# Tuning an antibody against a DUF1772 domain-containing protein

The antibody covers a helix and the loop that follows it, and reaches across to an acidic patch on another helix. This surface, on a DUF1772 domain-containing protein from Actinomycetes, offers basic side chains, exposed backbone groups and small residues to pack against. All structures and binding outcomes here are a computer model's predictions, not measurements.

Target sequence: MRNRLLLGLSLLSTGLLAGAFGYGAANLVPTFNAVPLDMRLEFHTELMKMNGITMQGAMAVSGLSTLALAALTRERTRSLVATAGLLTVTSFLITRFGNVPINGRIKQWAATTPPADHAKILHRWELFNDARTCTAIAAFAILIYVALYQAGKRAAEHHATHDSPVEGRGAYPGRPE

Starting antibody Fv: VH: QVQLLESGAELARPGASVKLSCKASGYTFTDYTMQWVRQRPGQGLEWIGAINLRRGKLRYSQKFKGKATLTADTSSSTASMQLSSLASEDSAVYYCARWADDDDYWGQGTSVTVSS VL: DIQMTQSPSSLSASLGGKVTITCKANQDVEGVIAWYQHKPGKGPRLLIYYADELASGISSRFSGSGSGRDYSFSISNLEPEDAATYYCLQMDDLLFTFGGGTKLEIK

Predicted structure:
């Protein structure tokens, strides 16, 4: 029960995170590069106000639920869930040390003027955005695989208990128990 | 070479208005935001506001809303600030500035004196 | 508006010495702080931006540090030309605020 609730929470939060980052990479960034620079800077600055709260929340819930699930699972499932949790943590670290410092520069440029080399710095932000998106998507994919494996394992265990042709009450001789 | 040349000293009576100008040269005027700063005698620097020349977007410090009005004429590459309802506390040196990370340029300052 | 409290308001120091000036914000400004030098009859000059980055053409005798709400600016190996008033400037949330200034005198 607790593990299924944690997996559900981990899937939901990581899926929302991956979707939000994916939309940013696929749609928002190309749009930023198609509009006048000052429009991109102002919009990006306003977007940061809401993203700071919502995306930090999503990353926290995703990371904590996934790592908690890893602590409550064993063997291959633990390895997969731990890997997904580490990918989520990596996505947070890329954001904190890659995207956030450049966001501060973008905020200042919106109120002043971007320097001559702004395009290089904005491209670096986009590379960090691609990287954090990839790690979030990878984490989500692993969690989807874990969910499908657990559902398949349940179905197999259900068929084994209900499809058994054994009508007797005794254990089979020689079976290790 | 980037230059910001401000208009000459102003002497005004209380309640009057003055318009300060800042003529820019050496760069594409409409690509940069113009900032305005003042310094009262014996006081520190105060940020007044800014005008984004690409879109004409204005920002004002709360203290200067209603006091300062920022405009620009792109054909003459000139930014202007009108100060209204002048009082003795508006006597100061007023600077225009263009800030871009470490690429920082300031005008020479315009003195405004308000006296009866 | 973000308030900046700059300390001390004035300072005297000897040639070759070191001074440190502080600015405290009333909220986190995430390192978006600049330091300016202002001499009478001249426009202000940028020394440090983004809390700790040295502006082009500025001596490495100037340095900045800090995070969150608390920022420091230092001048080492003081020279006579360092006599000036120094200001911090925060650029958070598209509204800017200068610190009150620190007048440095060289004995």
């Amino acid at each position: 029960m607790r593990n299924r609730l944690l997996l559900g929470l981990s899937l939901l939060s990581t899926g929302l995170l991956a979707g939000a980052f994916g939309y940013g990479a696929a749609n928002l960034v190309p749009t930023f590069n198609a509009v006048p620079l000052d429009m991109r800077l102002e919009f990006h600055t306003e977007l940061m106000k809401m993203n700071g709260i919502t995306m930090q929340g999503a990353m926290a819930v995703s990371g904590l639920s996934t790592l908690a699930l890893a602590a409550l699972t064993r063997e291959r499932t633990r390895s997969l869930v731990a890997t997904a949790g580490l990918l989520t943590v990596t996505s947070f670290l890329i954001t904190r040390f890659g995207n956030v410092p450049i966001n501060g520069r973008i905020k200042q440029w919106a109120a002043t003027t971007p320097p001559a080399d702004h395009a290089k710095i904005l491209h670096r932000w986009e590379l960090f955005n691609d990287a954090r998106t990839c790690t979030a998507i990878a984490a989500f994919a692993i969690l989807i695989y874990v969910a499908l494996y657990q559902a398949g394992k349940r179905a197999a265990e259900h068929h084994a208990t209900h499809d058994s042709p054994v009508e007797g009450r005794g254990a089979y001789p020689g079976r290790p128990e | 070479q980037v230059q910001l040349l401000e208009s000459g000293a102003e002497l005004a009576r209380p309640g009057a208005s003055v318009k300060l100008s800042c003529k820019a040269s050496g760069y594409t005027f409409t690509d940069y935001t113009m900032q305005w700063v003042r310094q009262r005698p014996g006081q520190g620097l105060e940020w007044i506001g800014a005008i984004n020349l690409r879109r004409g977007k204005l920002r004002y410090s709360q203290k200067f809303k209603g006091k300062a009005t920022l405009t620009a004429d792109t054909s003459s590459s000139t930014a202007s600030m009108q100060l209204s309802s002048l009082a003795s506390e508006d006597s100061a040196v007023y600077y225009c500035a263009r800030w871009a990370d470490d690429d920082d340029y300031w005008g020479q300052g315009t003195s405004v004196t308000v006296s009866s | 508006d973000i308030q900046m409290t700059q300390s001390p308001s004035s300072l005297s120091a000897s040639l070759g010495g070191k001074v440190t000036i502080t600015c405290k914000a009333n909220q986190d400004v995430e390192g978006v702080i600049a330091w300016y030098q202002h001499k009478p009859g001249k426009g202000p000059r940028l020394l440090i931006y983004y809390a700790d980055e040295l502006a082009s053409g500025i001596s490495s005798r100037f340095s900045g540090s800090g995070s969150g709400r608390d920022y420091s600016f230092s001048i080492s190996n003081l020279e006579p030309e360092d006599a000036a008033t120094y200001y911090c400037l925060q650029m958070d949330d598209l509204l800017f605020t200068f610190g009150g200034g620190t007048k440095l005198e060289i004995k």

Antibody residues carry a VH or VL label and are numbered sequentially along each chain; unlabelled residues belong to the target. Initially, CDR-H2 faces the acidic Asp38 and Glu42, and VL covers the helix around Arg105, Lys107 and Gln108. CDR-H1, CDR-H3 and CDR-L3 meet the stretch from Ala111 to Thr113.

Each design is made from, and compared with, the best so far, called the reference.

## 1. VH R54H

By the model, VH R54H leaves the likelihood of binding about the same. VH Arg54 in CDR-H2 packs against Asp38, and histidine does too. Arginine forms no salt bridge here in the starting structure, which may explain why its charge is dispensable. The starting design remains the reference.

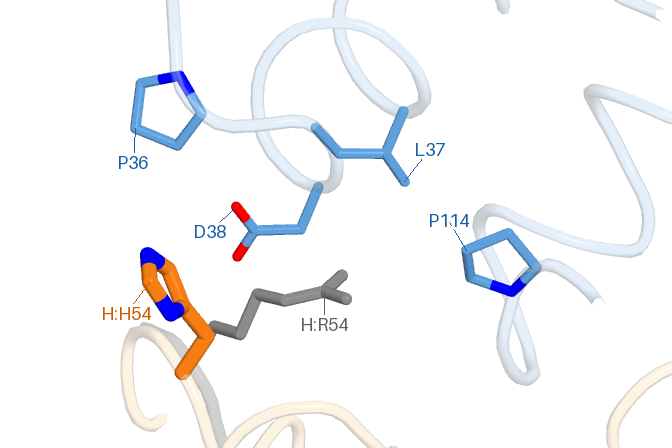
VH R54H near Asp38, with the old side chain in gray, the new one in orange and target residues in blue. Each close-up shows one of several predicted models, with close polar atoms joined by dashes; only those that persist from model to model count as bonds in the text.

## 2. VH T33V

VH T33V also makes no real difference to predicted binding. VH Thr33 in CDR-H1 packs against Thr112 and hydrogen-bonds to its backbone, while its own backbone bonds to Thr113. Valine, similar in shape but without a hydroxyl, keeps only the packing. A new backbone hydrogen bond from VH Trp99 to Thr113 may compensate. The mutation is not kept.

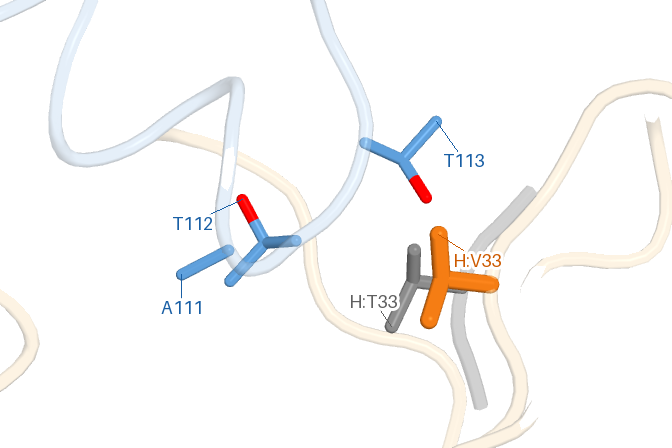
VH T33V beside Ala111, Thr112 and Thr113.

## 3. VH D101Q

With VH D101Q, the model finds binding about as likely as before. VH Asp101 in CDR-H3 hydrogen-bonds to Trp109 and packs against Pro115. Glutamine keeps the bond, shifts its packing to Trp109 and adds a backbone hydrogen bond to Gln108. Elsewhere, VL Tyr50 gains contact with Gly104, while VH Thr33 loses its hold on Thr112 and Thr113. Gains and losses appear to cancel, and the reference stands.

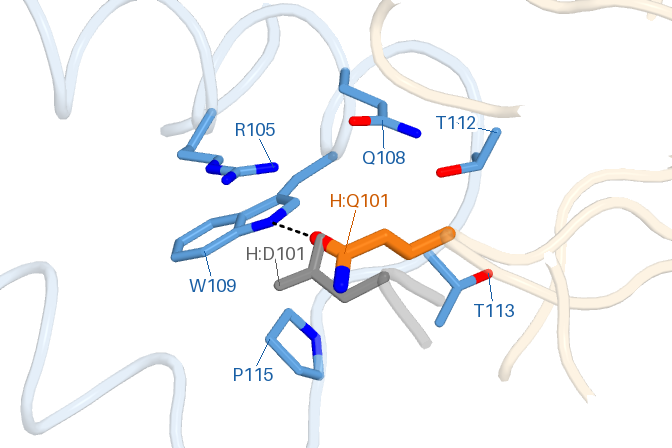
VH D101Q with Gln108, Trp109 and Pro115.

## 4. VL Y50E

VL Y50E is far less likely to bind, by the model. VL Tyr50 in CDR-L2 lies against Arg105 and Gln108 and hydrogen-bonds to Trp109. Glutamate might seem a natural partner for Arg105, but the mutant cannot be placed reliably on the target. Possibly another acid is unwelcome where VL Glu53 already pairs with that arginine. Tyrosine stays.

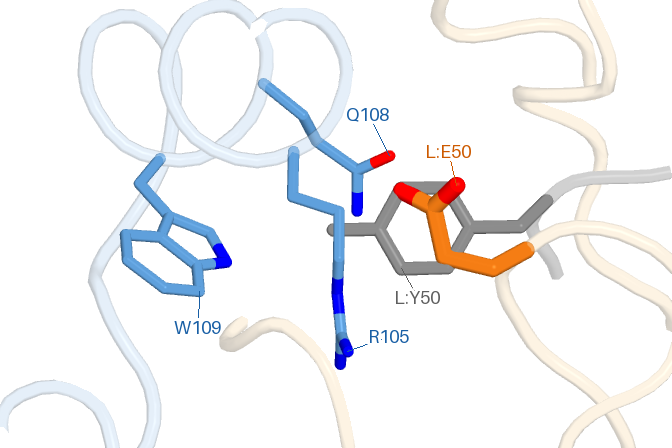
VL Y50E facing Arg105, Gln108 and Trp109.

## 5. VH D101G

The model rates VH D101G less likely to bind, and it is discarded. Glycine has no side chain to reach Trp109 or Pro115, and the predicted binding mode is uncertain. Since glutamine is tolerated, the cost probably comes from lost side-chain contacts or a looser CDR-H3, rather than lost charge.

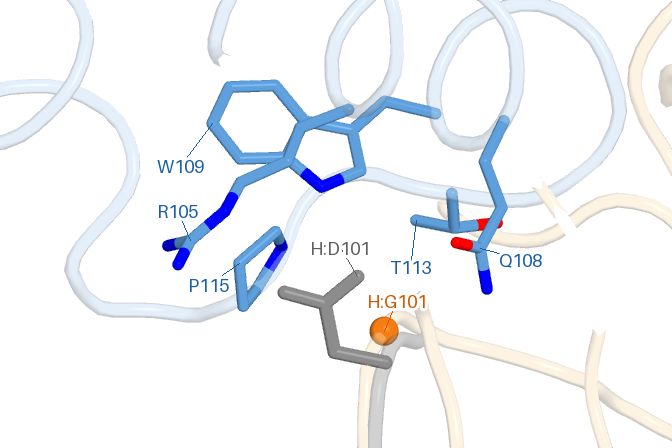
VH D101G near Trp109 and Pro115.

## 6. VH A100Y

VH A100Y lowers the predicted chance of binding. VH Ala100 in CDR-H3 rests its methyl group against Thr113. A tyrosine ring may be too large for that spot, although no dependable structure emerges to show a clash. Alanine is retained.

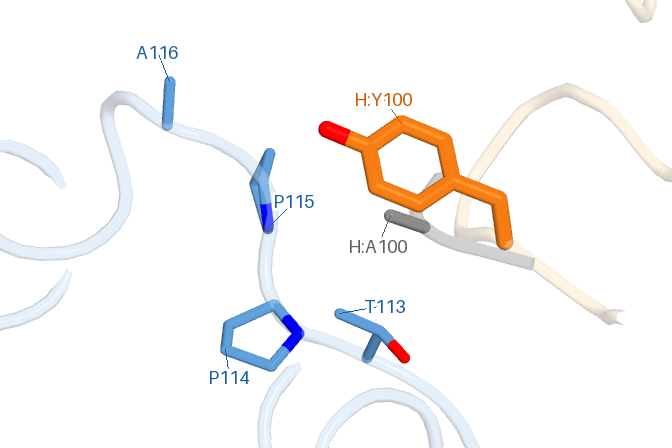
VH A100Y beside the loop from Thr113 to Ala116.

## 7. VL Y50W

Binding is less likely with VL Y50W, according to the model. Tryptophan remains aromatic, but it is bulkier and lacks tyrosine's hydroxyl, so it may fit poorly among Arg105, Gln108 and Trp109. Its contacts cannot be assigned with confidence, and the reference is unchanged.

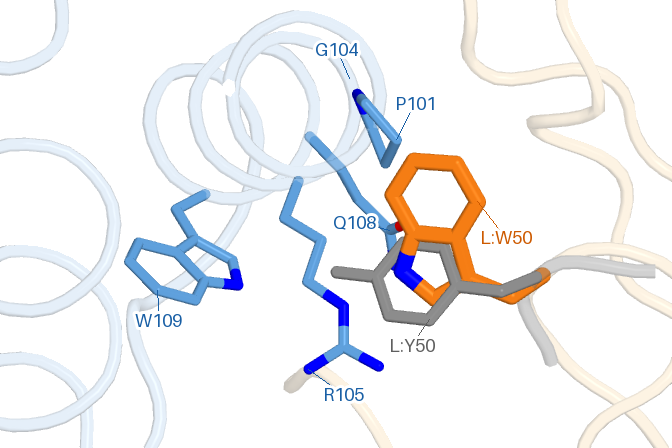
VL Y50W with Arg105, Gln108 and Trp109.

## 8. VH R54H/R55Y

The pair VH R54H/R55Y is predicted to be less likely to bind and is dropped. It removes both the arginine that packs against Asp38 and VH Arg55, which forms a salt bridge with Glu42. The model settles on no clear arrangement. Because VH R54H alone is neutral, suspicion falls on the tyrosine or on the combination.

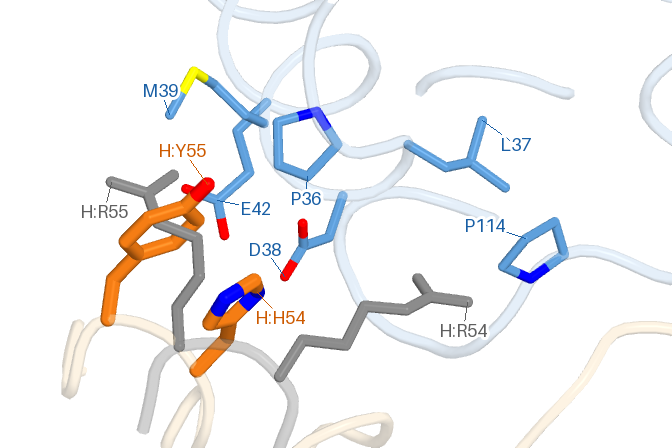
VH R54H/R55Y near Asp38, Met39 and Glu42.

## 9. VH R55T

VH R55T is more likely to bind, by the model, and becomes the reference. Threonine gives up the salt bridge with Glu42 and packs against Asp38 instead, while VL Asp92 gains packing against Lys107. An exposed salt bridge is often worth little, and a compact side chain may let CDR-H2 sit more comfortably. This also suggests that the lost bridge is not what hurts design 8.

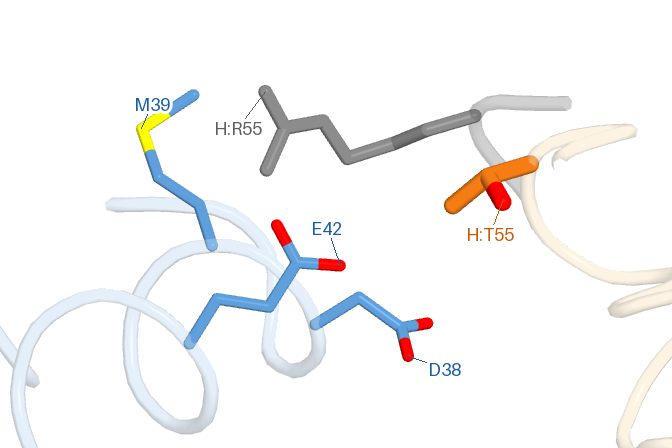
VH R55T with Asp38, Met39 and Glu42.

## 10. VH Y32H/T55Y

Combining VH Y32H/T55Y makes predicted binding less likely. In CDR-H1, histidine preserves the packing of VH Tyr32 against Thr113 and adds a hydrogen bond to it. VH Tyr55 touches Met39 as well as Asp38, while VL Asp92 loses its packing against Lys107. The contacts do not explain the decline. Both designs containing VH Tyr55 fare worse, but neither isolates it. Design 9 remains the reference.

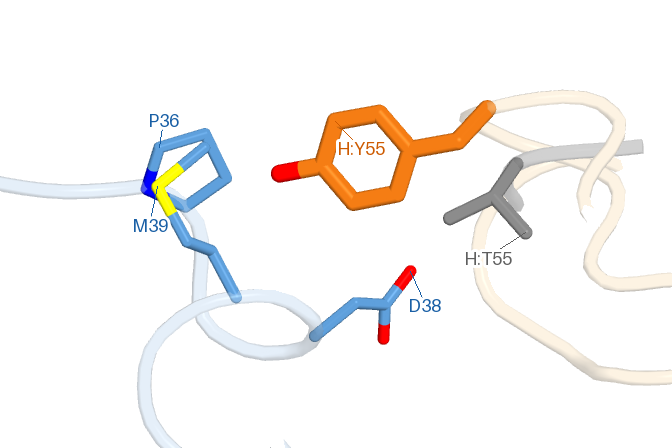
VH T55Y beside Pro36, Asp38 and Met39.

## 11. VL L95P

With VL L95P, the model finds the antibody far more likely to bind. Neither leucine nor proline at this CDR-L3 position touches the target consistently. Instead, VH Arg59 gains a salt bridge with Glu42 and moves its hydrogen bond from the backbone of Ala111 to that of Ala110. VH Lys57 gains packing against Glu42, and VL Asp92 loses packing against Lys107.

Proline is common here in kappa light chains, where it shapes CDR-L3. It plausibly acts indirectly, organizing that loop and the neighbouring part of VH. This design is the new reference.

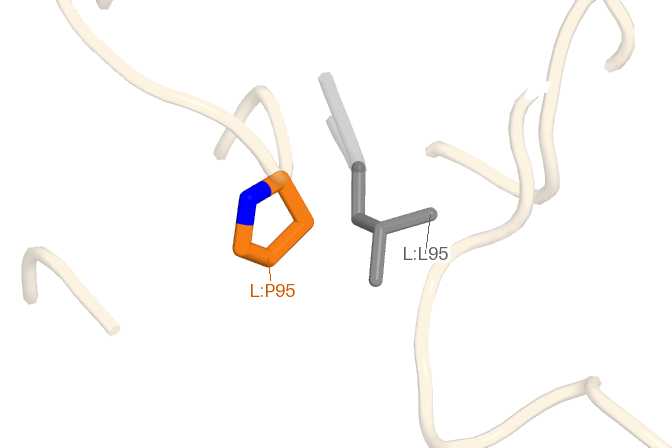
VL L95P, with no target residue close enough to be drawn.

## 12. VH W99S

VH W99S leaves the design far less likely to bind in the model. VH Trp99 in CDR-H3 packs against Thr112 and makes a backbone hydrogen bond with Thr113. Serine still contacts both, but VH Arg59 and VL Leu94 lose their packing against Ala111, and VH Ala100 loses Thr113. The large ring seems to brace the surrounding site, and it stays.

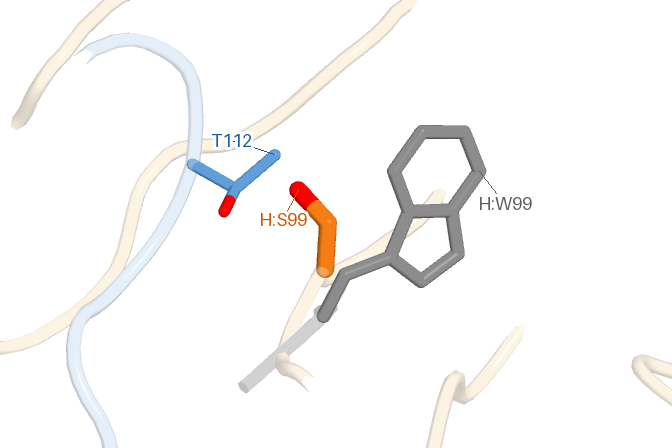
VH W99S next to Thr112.

## 13. VL D92Y/D93F

The model judges VL D92Y/D93F more likely to bind, and both CDR-L3 mutations enter the reference. VL Asp92 forms a salt bridge with Lys107. Tyrosine instead packs against Met48, Gly104 and Lys107, and bonds to Lys107 through its backbone. VL Asp93 has no stable contact, and phenylalanine only grazes Lys107. Elsewhere, VL Glu30 gains a salt bridge with Arg96, while VH Asp101 loses one with Arg105.

A ring can cover methionine, glycine and lysine's hydrocarbon stem, which may account for the gain, but neither mutation is tested alone.

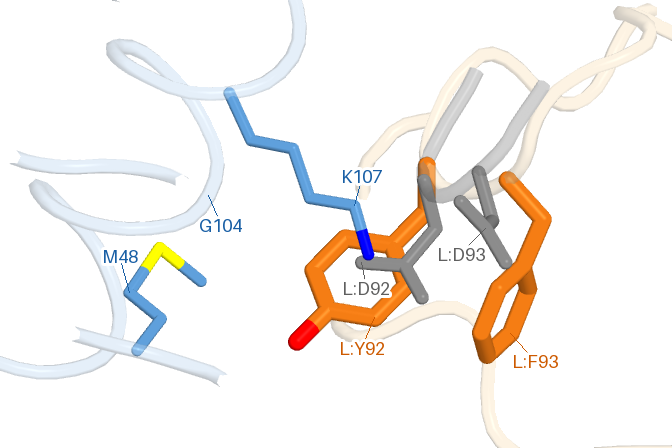
VL D92Y/D93F with Met48, Gly104 and Lys107.

## 14. VH Y32T/D101Y

Predicted binding becomes far less likely with VH Y32T/D101Y, so neither mutation is kept. VH Thr32 still packs against Thr113. VH Tyr101 lies against Pro114 and Pro115 and makes a backbone hydrogen bond to Gln108, but loses aspartate's contacts with Trp109. VH Thr33 trades Thr112 and Thr113 for a bond to the Ala111 backbone, and VL Tyr50 gains contacts with Pro101 and Gly104.

Design 3 tolerates the same VH Thr33 losses, so losing Trp109 or shrinking VH Tyr32 may matter more. The two cannot be separated here.

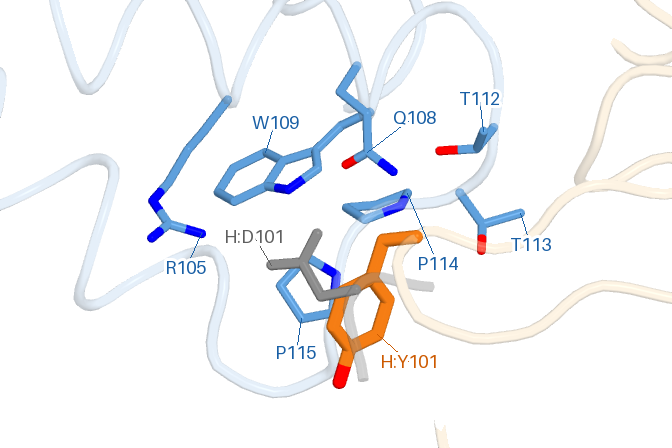
VH D101Y with Gln108, Trp109, Pro114 and Pro115.

## 15. VL F96D

VL F96D is rejected as far less likely to bind, by the model. VL Phe96 in CDR-L3 packs against Ala111 and Thr112, and the mutant yields no trustworthy complex. Aspartate probably leaves a gap and places a charge against a largely nonpolar surface.

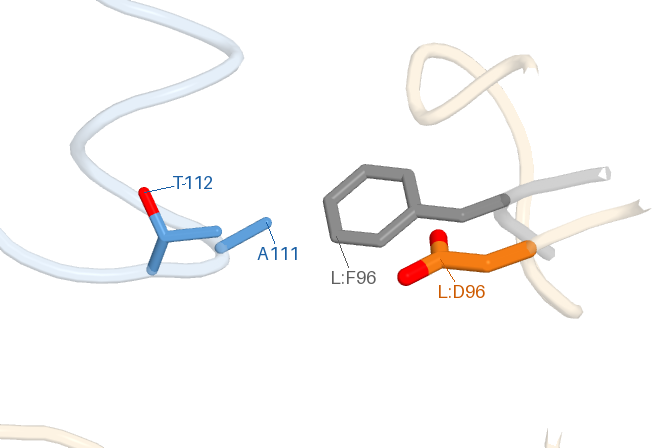
VL F96D beside Ala111 and Thr112.

## 16. VL Y50N

For VL Y50N, the modelled likelihood of binding is essentially unchanged. Asparagine keeps the packing against Arg105 but gives up tyrosine's contacts with Gln108 and Trp109. VH Asp101 regains its salt bridge with Arg105, perhaps compensating, and loses its hydrogen bond to Gln108. A ring is thus not essential in this background, so the earlier losses here may reflect glutamate's charge and tryptophan's bulk. The reference keeps tyrosine.

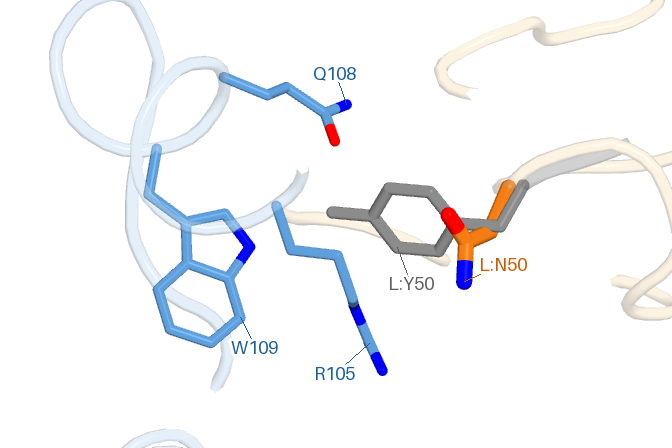
VL Y50N facing Arg105, Gln108 and Trp109.

## What this target wants from a binder

The best is design 13, carrying VH R55T and VL D92Y/D93F/L95P. The model places it confidently and finds it far more likely to bind than the starting antibody.

Final sequence: VH: QVQLLESGAELARPGASVKLSCKASGYTFTDYTMQWVRQRPGQGLEWIGAINLRTGKLRYSQKFKGKATLTADTSSSTASMQLSSLASEDSAVYYCARWADDDDYWGQGTSVTVSS VL: DIQMTQSPSSLSASLGGKVTITCKANQDVEGVIAWYQHKPGKGPRLLIYYADELASGISSRFSGSGSGRDYSFSISNLEPEDAATYYCLQMYFLPFTFGGGTKLEIK

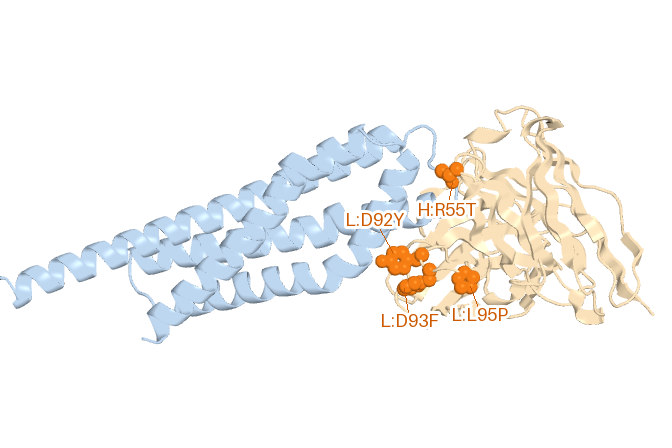
The final complex, with the target in pale blue, the antibody in pale orange and the side chains that differ from the start as orange spheres.

Around Ala111, Thr112 and Thr113, the predictions favor large aromatics at VH 99 and VL 96, small alanine at VH 100, and threonine or valine at VH 33. Along the helix, they favor a polar side chain at VH 101 that bonds to Trp109, and tyrosine or asparagine at VL 50. They also favor the aromatic pair at VL 92 and 93, with the tyrosine covering Met48, Gly104 and Lys107, and proline at VL 95, apparently for loop shape.

At the acidic patch, compact threonine at VH 55 is preferred against Asp38, while VH Lys57 and VH Arg59 pair with Glu42. The predictions argue against acids at VL 50 and VL 96, bulkier residues at VL 50 and VH 100, serine at VH 99 and glycine at VH 101. More tentatively, since each appears only in double mutants, they disfavor tyrosine at VH 55 and VH 101.